# Shaping a nanobody against ribosomal protein uL29

Our target is uL29, a protein of the large ribosomal subunit, here from Thermoproteota. The site lies toward its N-terminus, where loops and helices present a mixture of charged and hydrophobic side chains.

Here is the target: MGKYLLRTDDIRKMSREERLRKLQELREELVKLRLKAAVGTLENPGAIRAIRKSIARILTVMREEELGIRRGGEG

And here is the starting nanobody: QVQLVESGGGLVQAGGSLRLSCAASGRPLSSYYMGWFRQAPGKEREFVAAINFDGSRTYYADSVKGRFTISRDNAKNTVYLQMNSLKPEDTAVYYCAASKFFSSSGPAEDDYDYWGQGTQVTVSS

Predicted structure:
């Protein structure tokens, strides 16, 4: 169960702008959760792992589209 | 940032139908998981239905499966709840909610970041 774990197929359906917005939101949330972990108040340590995985998935999808730009259209 | 406004509630006889709408302003809903919750008098708010970014996945509470249908029209920035075969126990205030981060099957209120003010649905026997 991943509160912060985005599905790769959902990420592929997002526009570039939506992916960038989501990436920023996850990074801001990661900062908040890391602060909670540092002071010992984070109740769900798996949340940090899930956010990092979702960030990685977004970055991977964006790089795949950059590398395949001539085959995947303009985007 | 995102403002959600529900409409379409009202009084209806058992067995009837209503369609709720949730109009959003401020940001496009196309990047959000959307949900409907309801709260009956004296009860905790409970999950009703959810829909992913493009509508390809929907989720329903067992109590409403087969009777309610969640849908979205991203061009109109609106989410709908079609409620058929209504029962008196469906009487509640219905809330629309949006999630920034989540997630294929989030029935928990804590997964949702933005909430509407609610619309009353009353089903008479």
């Amino acid at each position: 169960m991943g509160k912060y774990l985005l599905r790769t197929d959902d990420i592929r359906k997002m526009s570039r702008e939506e992916r960038l917005r989501k990436l920023q939101e996850l990074r801001e949330e990661l900062v908040k959760l890391r602060l909670k972990a540092a002071v010992g108040t984070l109740e769900n340590p798996g949340a940090i792992r899930a956010i990092r995985k979702s960030i990685a998935r977004i970055l991977t999808v964006m790089r795949e589209e950059e590398l395949g730009i001539r085959r995947g259209g303009e985007g | 940032q995102v403002q959600l406004v529900e409409s379409g509630g009202g009084l209806v006889q058992a067995g009837g139908s209503l369609r709720l709408s949730c109009a959003a302003s401020g940001r496009p809903l196309s990047s959000y998981y959307m949900g409907w919750f309801r709260q009956a008098p004296g009860k905790e708010r409970e999950f009703v239905a959810a829909i992913n970014f493009d509508g390809s996945r929907t989720y329903y509470a067992d109590s409403v499966k087969g009777r309610f249908t969640i849908s979205r029209d991203n061009a109109k920035n609106t989410v709908y709840l079609q409620m058929n075969s209504l029962k008196p126990e469906d009487t509640a205030v219905y809330y629309c909610a949006a999630s920034k981060f989540f997630s294929s099957s989030g029935p928990a209120e804590d997964d949702y970041d933005y909430w509407g003010q609610g619309t009353q649905v009353t089903v008479s026997s």

Numbering runs sequentially along each chain, without an antibody scheme. Every structure and outcome we discuss is computed, and none is measured in a laboratory.

At the outset, the nanobody's CDR1 loop faces target E18, K22 and E25, CDR2 meets target D10, K13 and M14, and CDR3 reaches target Y4, L26 and E29. Each step mutates the best nanobody so far, the parent sequence, and is judged against it.

## 1. S104→G

We begin in CDR3, where S104 has no steady contact with the target. Removing its side chain is computed to be about neutral, so we keep the parent sequence. Glycine grazes target G2, and binder D111 settles against target K3, apparently to little effect.

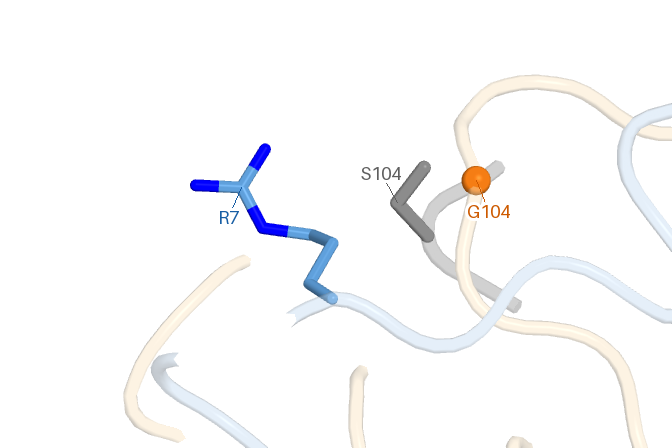
S104→G near target R7, with the old side chain in gray, the new in orange and target residues in blue. Only one of the repeated predictions is pictured each time, with dashes for its possible hydrogen bonds; the description keeps to bonds found in a majority of the models.

## 2. L29→I/D54→S/F101→W

In CDR1, L29 has no steady target partner. D54 in CDR2 forms a salt bridge with target K13, and F101 in CDR3 rests on target Y4, L26 and E29.

The combination is predicted to boost binding and becomes the parent sequence. Tryptophan keeps the phenylalanine's contacts and adds target K3 and E25. S54 touches K13 without a salt bridge, and I29 stays off the interface. The larger ring plausibly drives the gain, though this step doesn't isolate it.

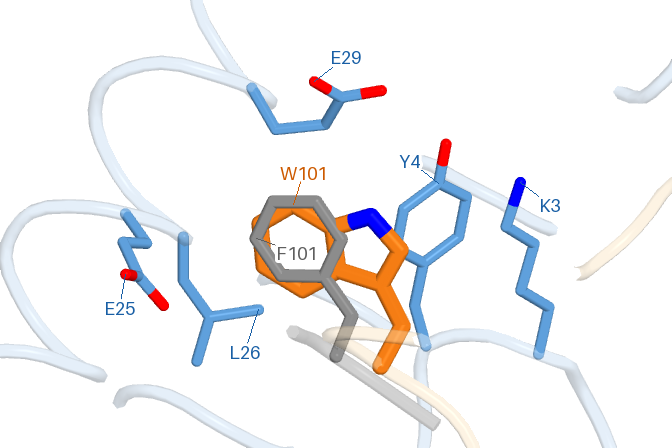
F101→W among target K3, Y4, E25, L26 and E29.

## 3. S30→Y/F53→W

S30 in CDR1 hydrogen-bonds to target E18, while F53 in CDR2 lies against target L6, D10 and M14. Enlarging both is computed to be unfavorable, and we drop the pair. No reliable pose emerges, so crowding is only a guess.

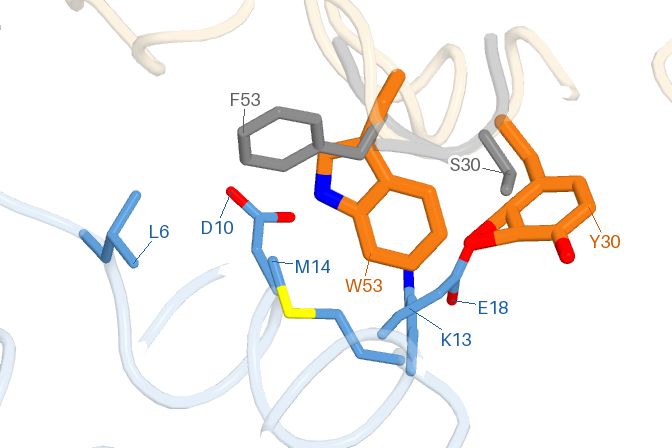
F53→W and S30→Y with target L6, D10, K13, M14 and E18.

## 4. S31→T

Now we add a methyl group to S31, a CDR1 residue with a backbone hydrogen bond to target K22. The mutation is computed to be favorable, and we carry it forward.

Threonine preserves that bond and packs against target M14 and E18, probably helped by its extra nonpolar surface. Nearby, binder P28 meets target R21, and binder Y32 gains a hydrogen bond to target E25.

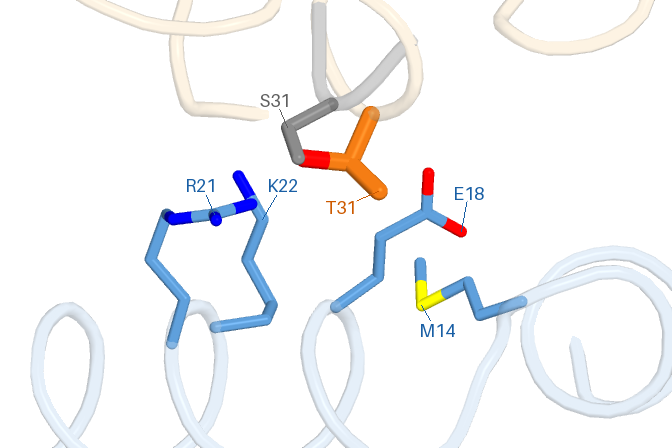
S31→T beside target M14, E18, R21 and K22.

## 5. T31→S/Y32→L/S54→D

T31 and Y32 make the contacts we just described, while S54 only brushes target K13. Together, these mutations are predicted to diminish binding, so the parent sequence stands.

D54 restores the salt bridge to K13, but S31 gives up the packing on target M14 and E18, and L32 loses target E25. The CDR1 losses seem to outweigh the recovered charge pair.

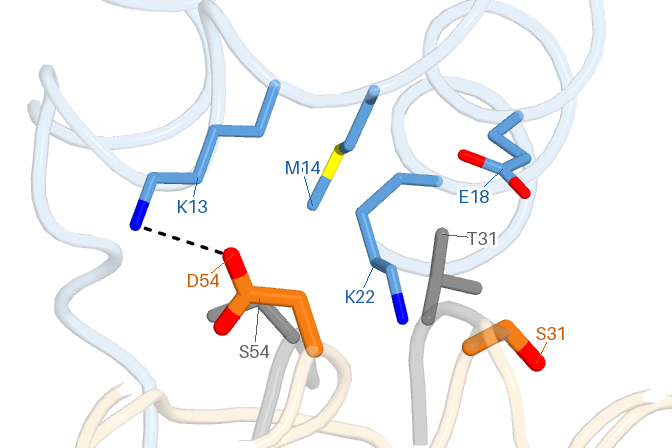
T31→S and S54→D with target K13, M14, E18 and K22.

## 6. S99→L

S99 in CDR3 makes no lasting target contact. Leucine here is predicted to diminish binding sharply, and we set this variant aside. The nanobody can't be placed with confidence, and the contacts don't explain why.

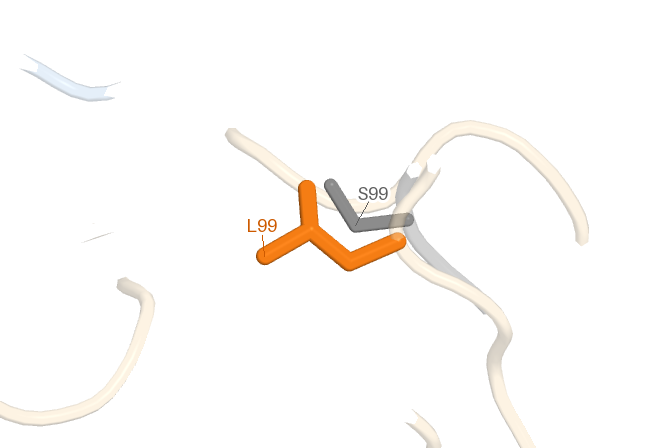
S99→L, with no target residue close enough to be drawn.

## 7. W101→E

W101 spreads across target K3, Y4, E25, L26 and E29. What happens with glutamate there? It is computed to be strongly unfavorable, and tryptophan stays.

There is no dependable pose to inspect. The likely trouble is that we remove a broad packing surface while bringing a negative charge toward target E25 and E29.

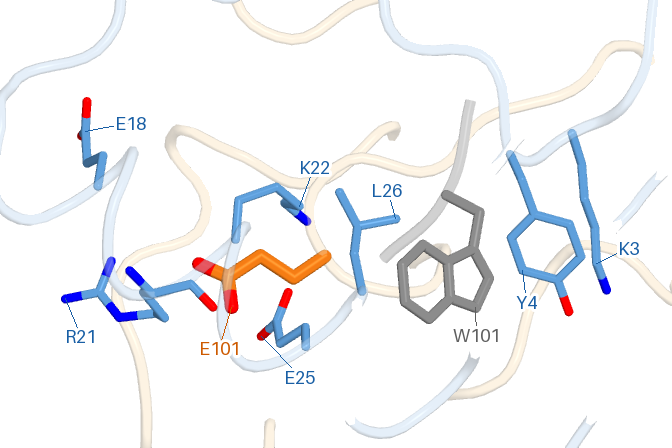
W101→E laid onto the parent sequence's pose, with target residues including Y4, K22, E25 and L26.

## 8. S30→H

We return to S30 and its hydrogen bond with target E18. Histidine is predicted to diminish binding, so we keep serine.

The ring leans on E18 without that bond, and binder P28 and Y32 lose their interactions with target R21 and E25. A new salt bridge from binder R57 to target D9 doesn't compensate. A small hydroxyl side chain appears to fit better here.

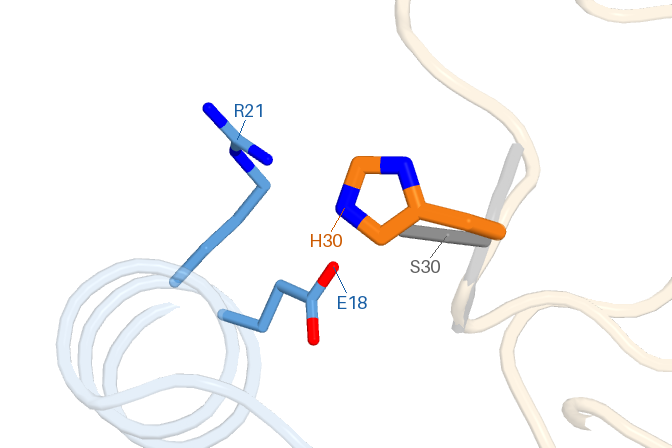
S30→H next to target E18 and R21.

## 9. K100→L/W101→L/S104→E

All three sit in CDR3. K100 contacts target K22 through a backbone hydrogen bond and packs against target E25. W101 covers its broad patch, and S104 skims target M1. The set is computed to be unfavorable and isn't kept.

L100 preserves the lysine's contacts, and salt bridges form from binder E104 to target R7 and binder D113 to target K3. But L101, while reaching target L6, lets go of E25 and E29. Losing the ring's coverage may cost more than those bridges return.

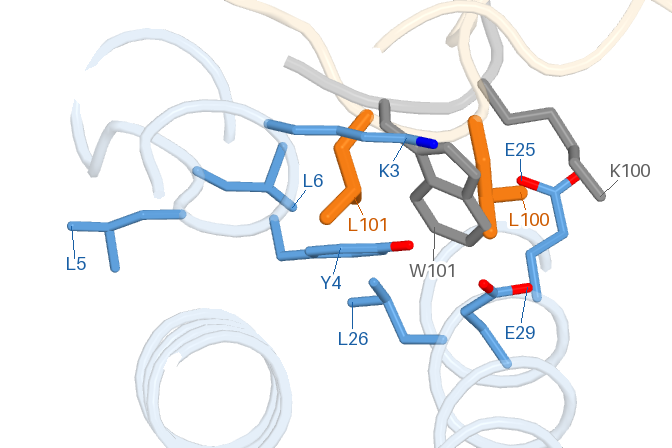
W101→L and K100→L with target residues including Y4, L6, E25, L26 and E29.

## 10. S30→G/T31→A

Here we trim S30, which hydrogen-bonds to target E18, and T31, which rests on target M14 and E18. This is predicted to diminish binding, leaving the parent sequence in place.

The backbone bond to target K22 survives, but glycine hardly reaches E18 and alanine loses the threonine's packing. That suggests the side chains themselves matter along this stretch.

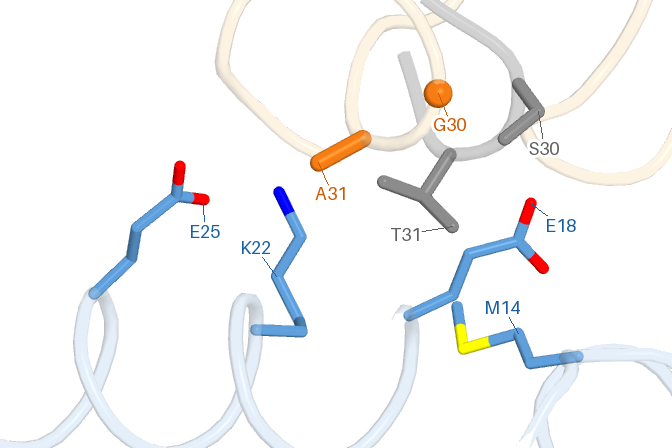
T31→A and S30→G with target M14, E18, K22 and E25.

## 11. S56→D/S99→L/P107→S

S56 in CDR2 just brushes target K13, while S99 and P107 in CDR3 have no steady target partners. The trio is predicted to boost binding greatly and becomes our parent sequence.

D56 forms a salt bridge with K13, despite lying near the like-charged target D10. L99 grazes target K3, and S107 stays clear. Elsewhere, binder W101, F102 and D111 gain packing on target K22, R7 and K3, respectively.

Remember that S99→L alone is computed to be strongly unfavorable. Perhaps replacing the proline lets CDR3 accommodate leucine, but we can't divide the credit among these mutations.

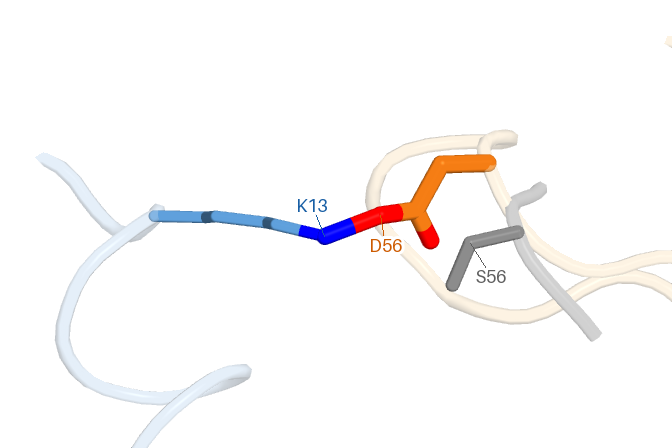
S56→D beside target K13.

## 12. Y32→R/W101→V/D111→W

Y32 hydrogen-bonds to target E25, W101's patch now includes target K22, and D111 lies against target K3. Changing all three is computed to be highly unfavorable, and we discard the variant. With no trustworthy pose, we can only suspect the loss of the aromatic rings at 32 and 101, or the new bulk at 111.

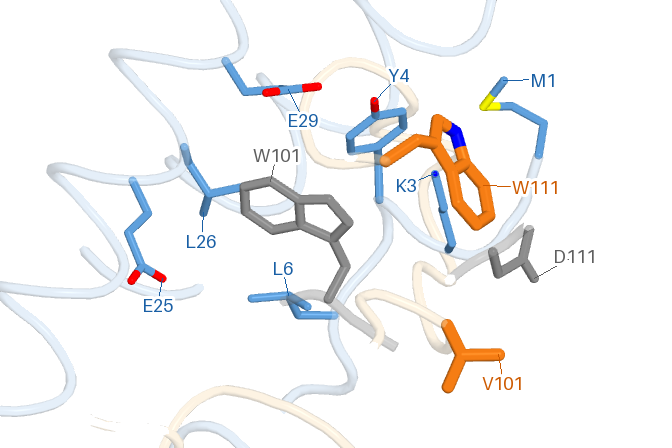
W101→V and D111→W laid onto the parent sequence's pose, with target residues including K3, Y4, E25 and L26.

## 13. R27→Y/S30→E/F53→Y

R27 in CDR1 forms a salt bridge with target E25, S30 bonds to target E18, and F53 covers target D10 and M14. These mutations are predicted to diminish binding severely, and none is retained.

The pose is uncertain. Chemically, we remove a charge pair and put an acid beside E18, either of which could hurt, as could the added hydroxyl at 53.

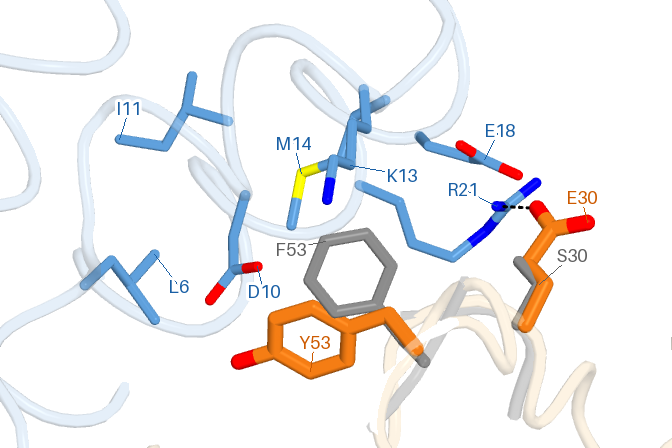
F53→Y and S30→E with target residues including D10, K13, M14 and E18.

## 14. Y33→F/S54→D

In the current parent sequence, Y33 of CDR1 hydrogen-bonds to target D10, and S54 scarcely touches target K13. The pair is computed to be favorable, and we adopt both.

F33 has no steady target contact, but D54 joins binder D56 in pairing with K13, and binder L99 packs more closely on target K3. The salt bridge is a plausible source of the gain, this time with T31 and Y32 intact, although F33 may also contribute.

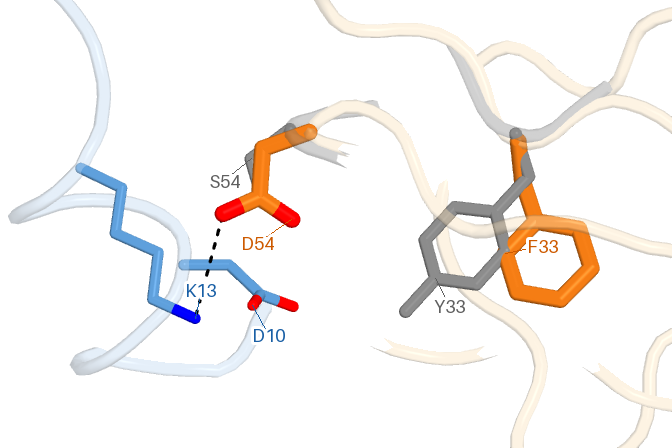
S54→D and Y33→F with target D10 and K13.

## 15. D54→E/W101→I

We lengthen D54, the partner of target K13, and replace W101 on the patch around target Y4 and L26. The result is computed to be very unfavorable, so the parent sequence holds.

No convincing pose is found. Losing tryptophan is the likelier cause, given the earlier steps, but the longer acid may also fit poorly.

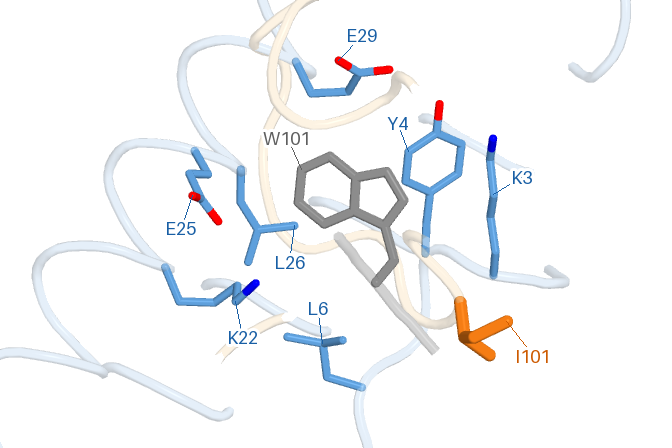
W101→I laid onto the parent sequence's pose, with target residues including Y4, K22, L26 and E29.

## 16. Y32→F/D54→T

Y32 both packs against and hydrogen-bonds to target E25, while D54 pairs with target K13. This double mutation is predicted to diminish binding steeply, and we leave it behind.

F32 loses steady contact, and T54 touches K13 with no charge to offer. Binder R27 also ends up near the like-charged target R21. Losing polar interactions in both loops probably explains the drop.

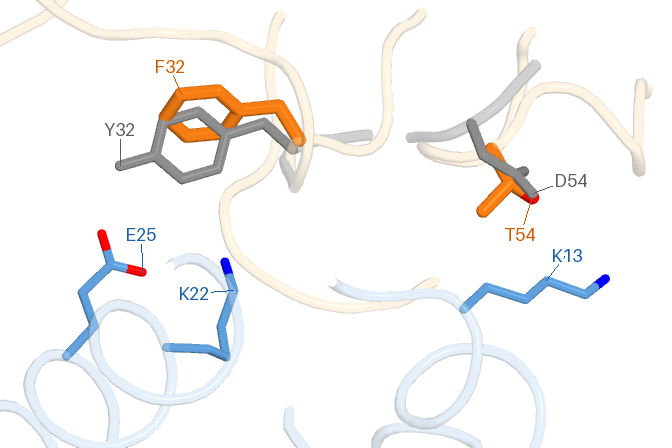
Y32→F and D54→T with target K13, K22 and E25.

## 17. R27→K/F53→Y/D113→T

R27 pairs with target E25, F53 sits on target D10, K13 and M14, and D113 in CDR3 lightly touches target K3. The combination is computed to be strongly unfavorable and isn't carried forward.

K27 and T113 make no steady contact, and Y53 retains only D10. Binder T31 and W101 also lose interactions with target K22. Lysine may not reproduce arginine's geometry, and a hydroxyl may displace the ring at 53, but we can't separate these effects.

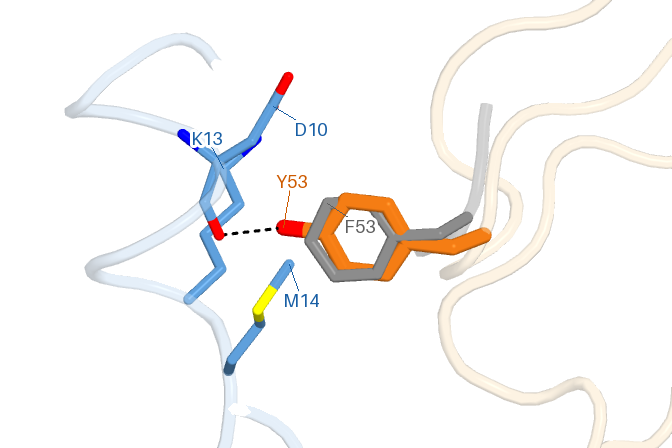
F53→Y with target D10, K13 and M14.

## 18. Y32→H

Now Y32 changes alone, from its position packed against and hydrogen-bonded to target E25. Histidine is predicted to diminish binding, so tyrosine remains.

H32 only grazes E25. Since leucine and phenylalanine also lose this contact, the position seems to need both tyrosine's reach and its hydroxyl.

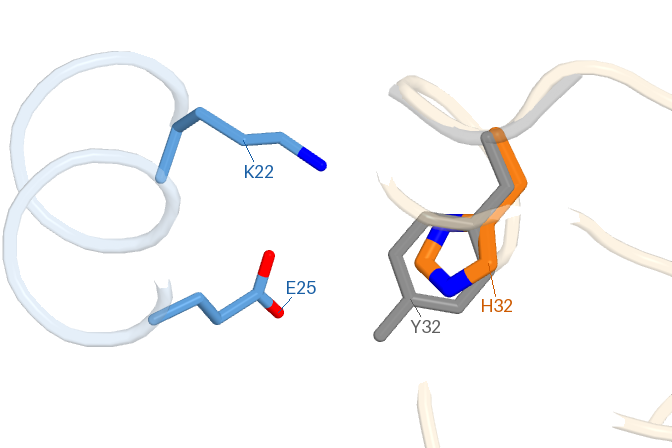
Y32→H near target K22 and E25.

## What this target wants

Our best design is the one from step 14, carrying L29→I/S31→T/Y33→F/S56→D/S99→L/F101→W/P107→S, with position 54 back at its original aspartate. Together these mutations are predicted to boost binding greatly over the start, and the interface is modelled with confidence.

Here is its sequence: QVQLVESGGGLVQAGGSLRLSCAASGRPISTYFMGWFRQAPGKEREFVAAINFDGDRTYYADSVKGRFTISRDNAKNTVYLQMNSLKPEDTAVYYCAALKWFSSSGSAEDDYDYWGQGTQVTVSS

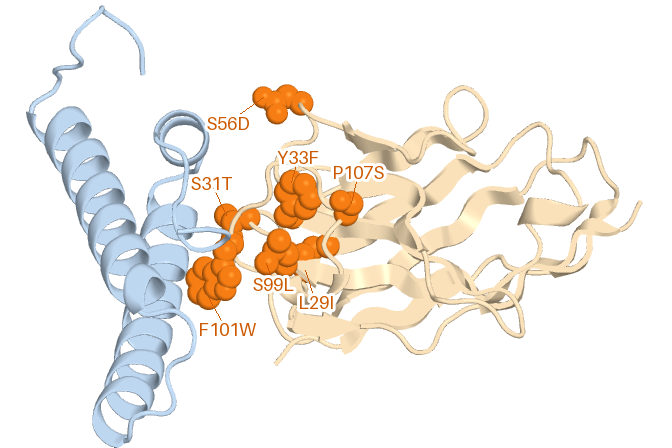
The whole final complex, with the target in pale blue, the binder in pale orange and side chains that differ from the start as orange spheres.

In CDR3, the predictions favor tryptophan at 101, spanning target K3, Y4, K22, E25, L26 and E29. Beside it, binder F102 makes a backbone hydrogen bond with target K3 and rests on target L6 and R7.

In CDR2, they favor aspartates at 54 and 56 around target K13, and phenylalanine at 53 against target M14. In CDR1, they favor arginine at 27 and tyrosine at 32 for target E25, a small hydroxyl at 30 for target E18, and threonine at 31 for packing on M14 and E18.

The predictions argue against smaller or acidic residues at 101, bulk at 30, and replacing the tyrosine at 32. They also caution against moving a mutation out of its context: leucine at 99 fares well only in the company of D56 and S107.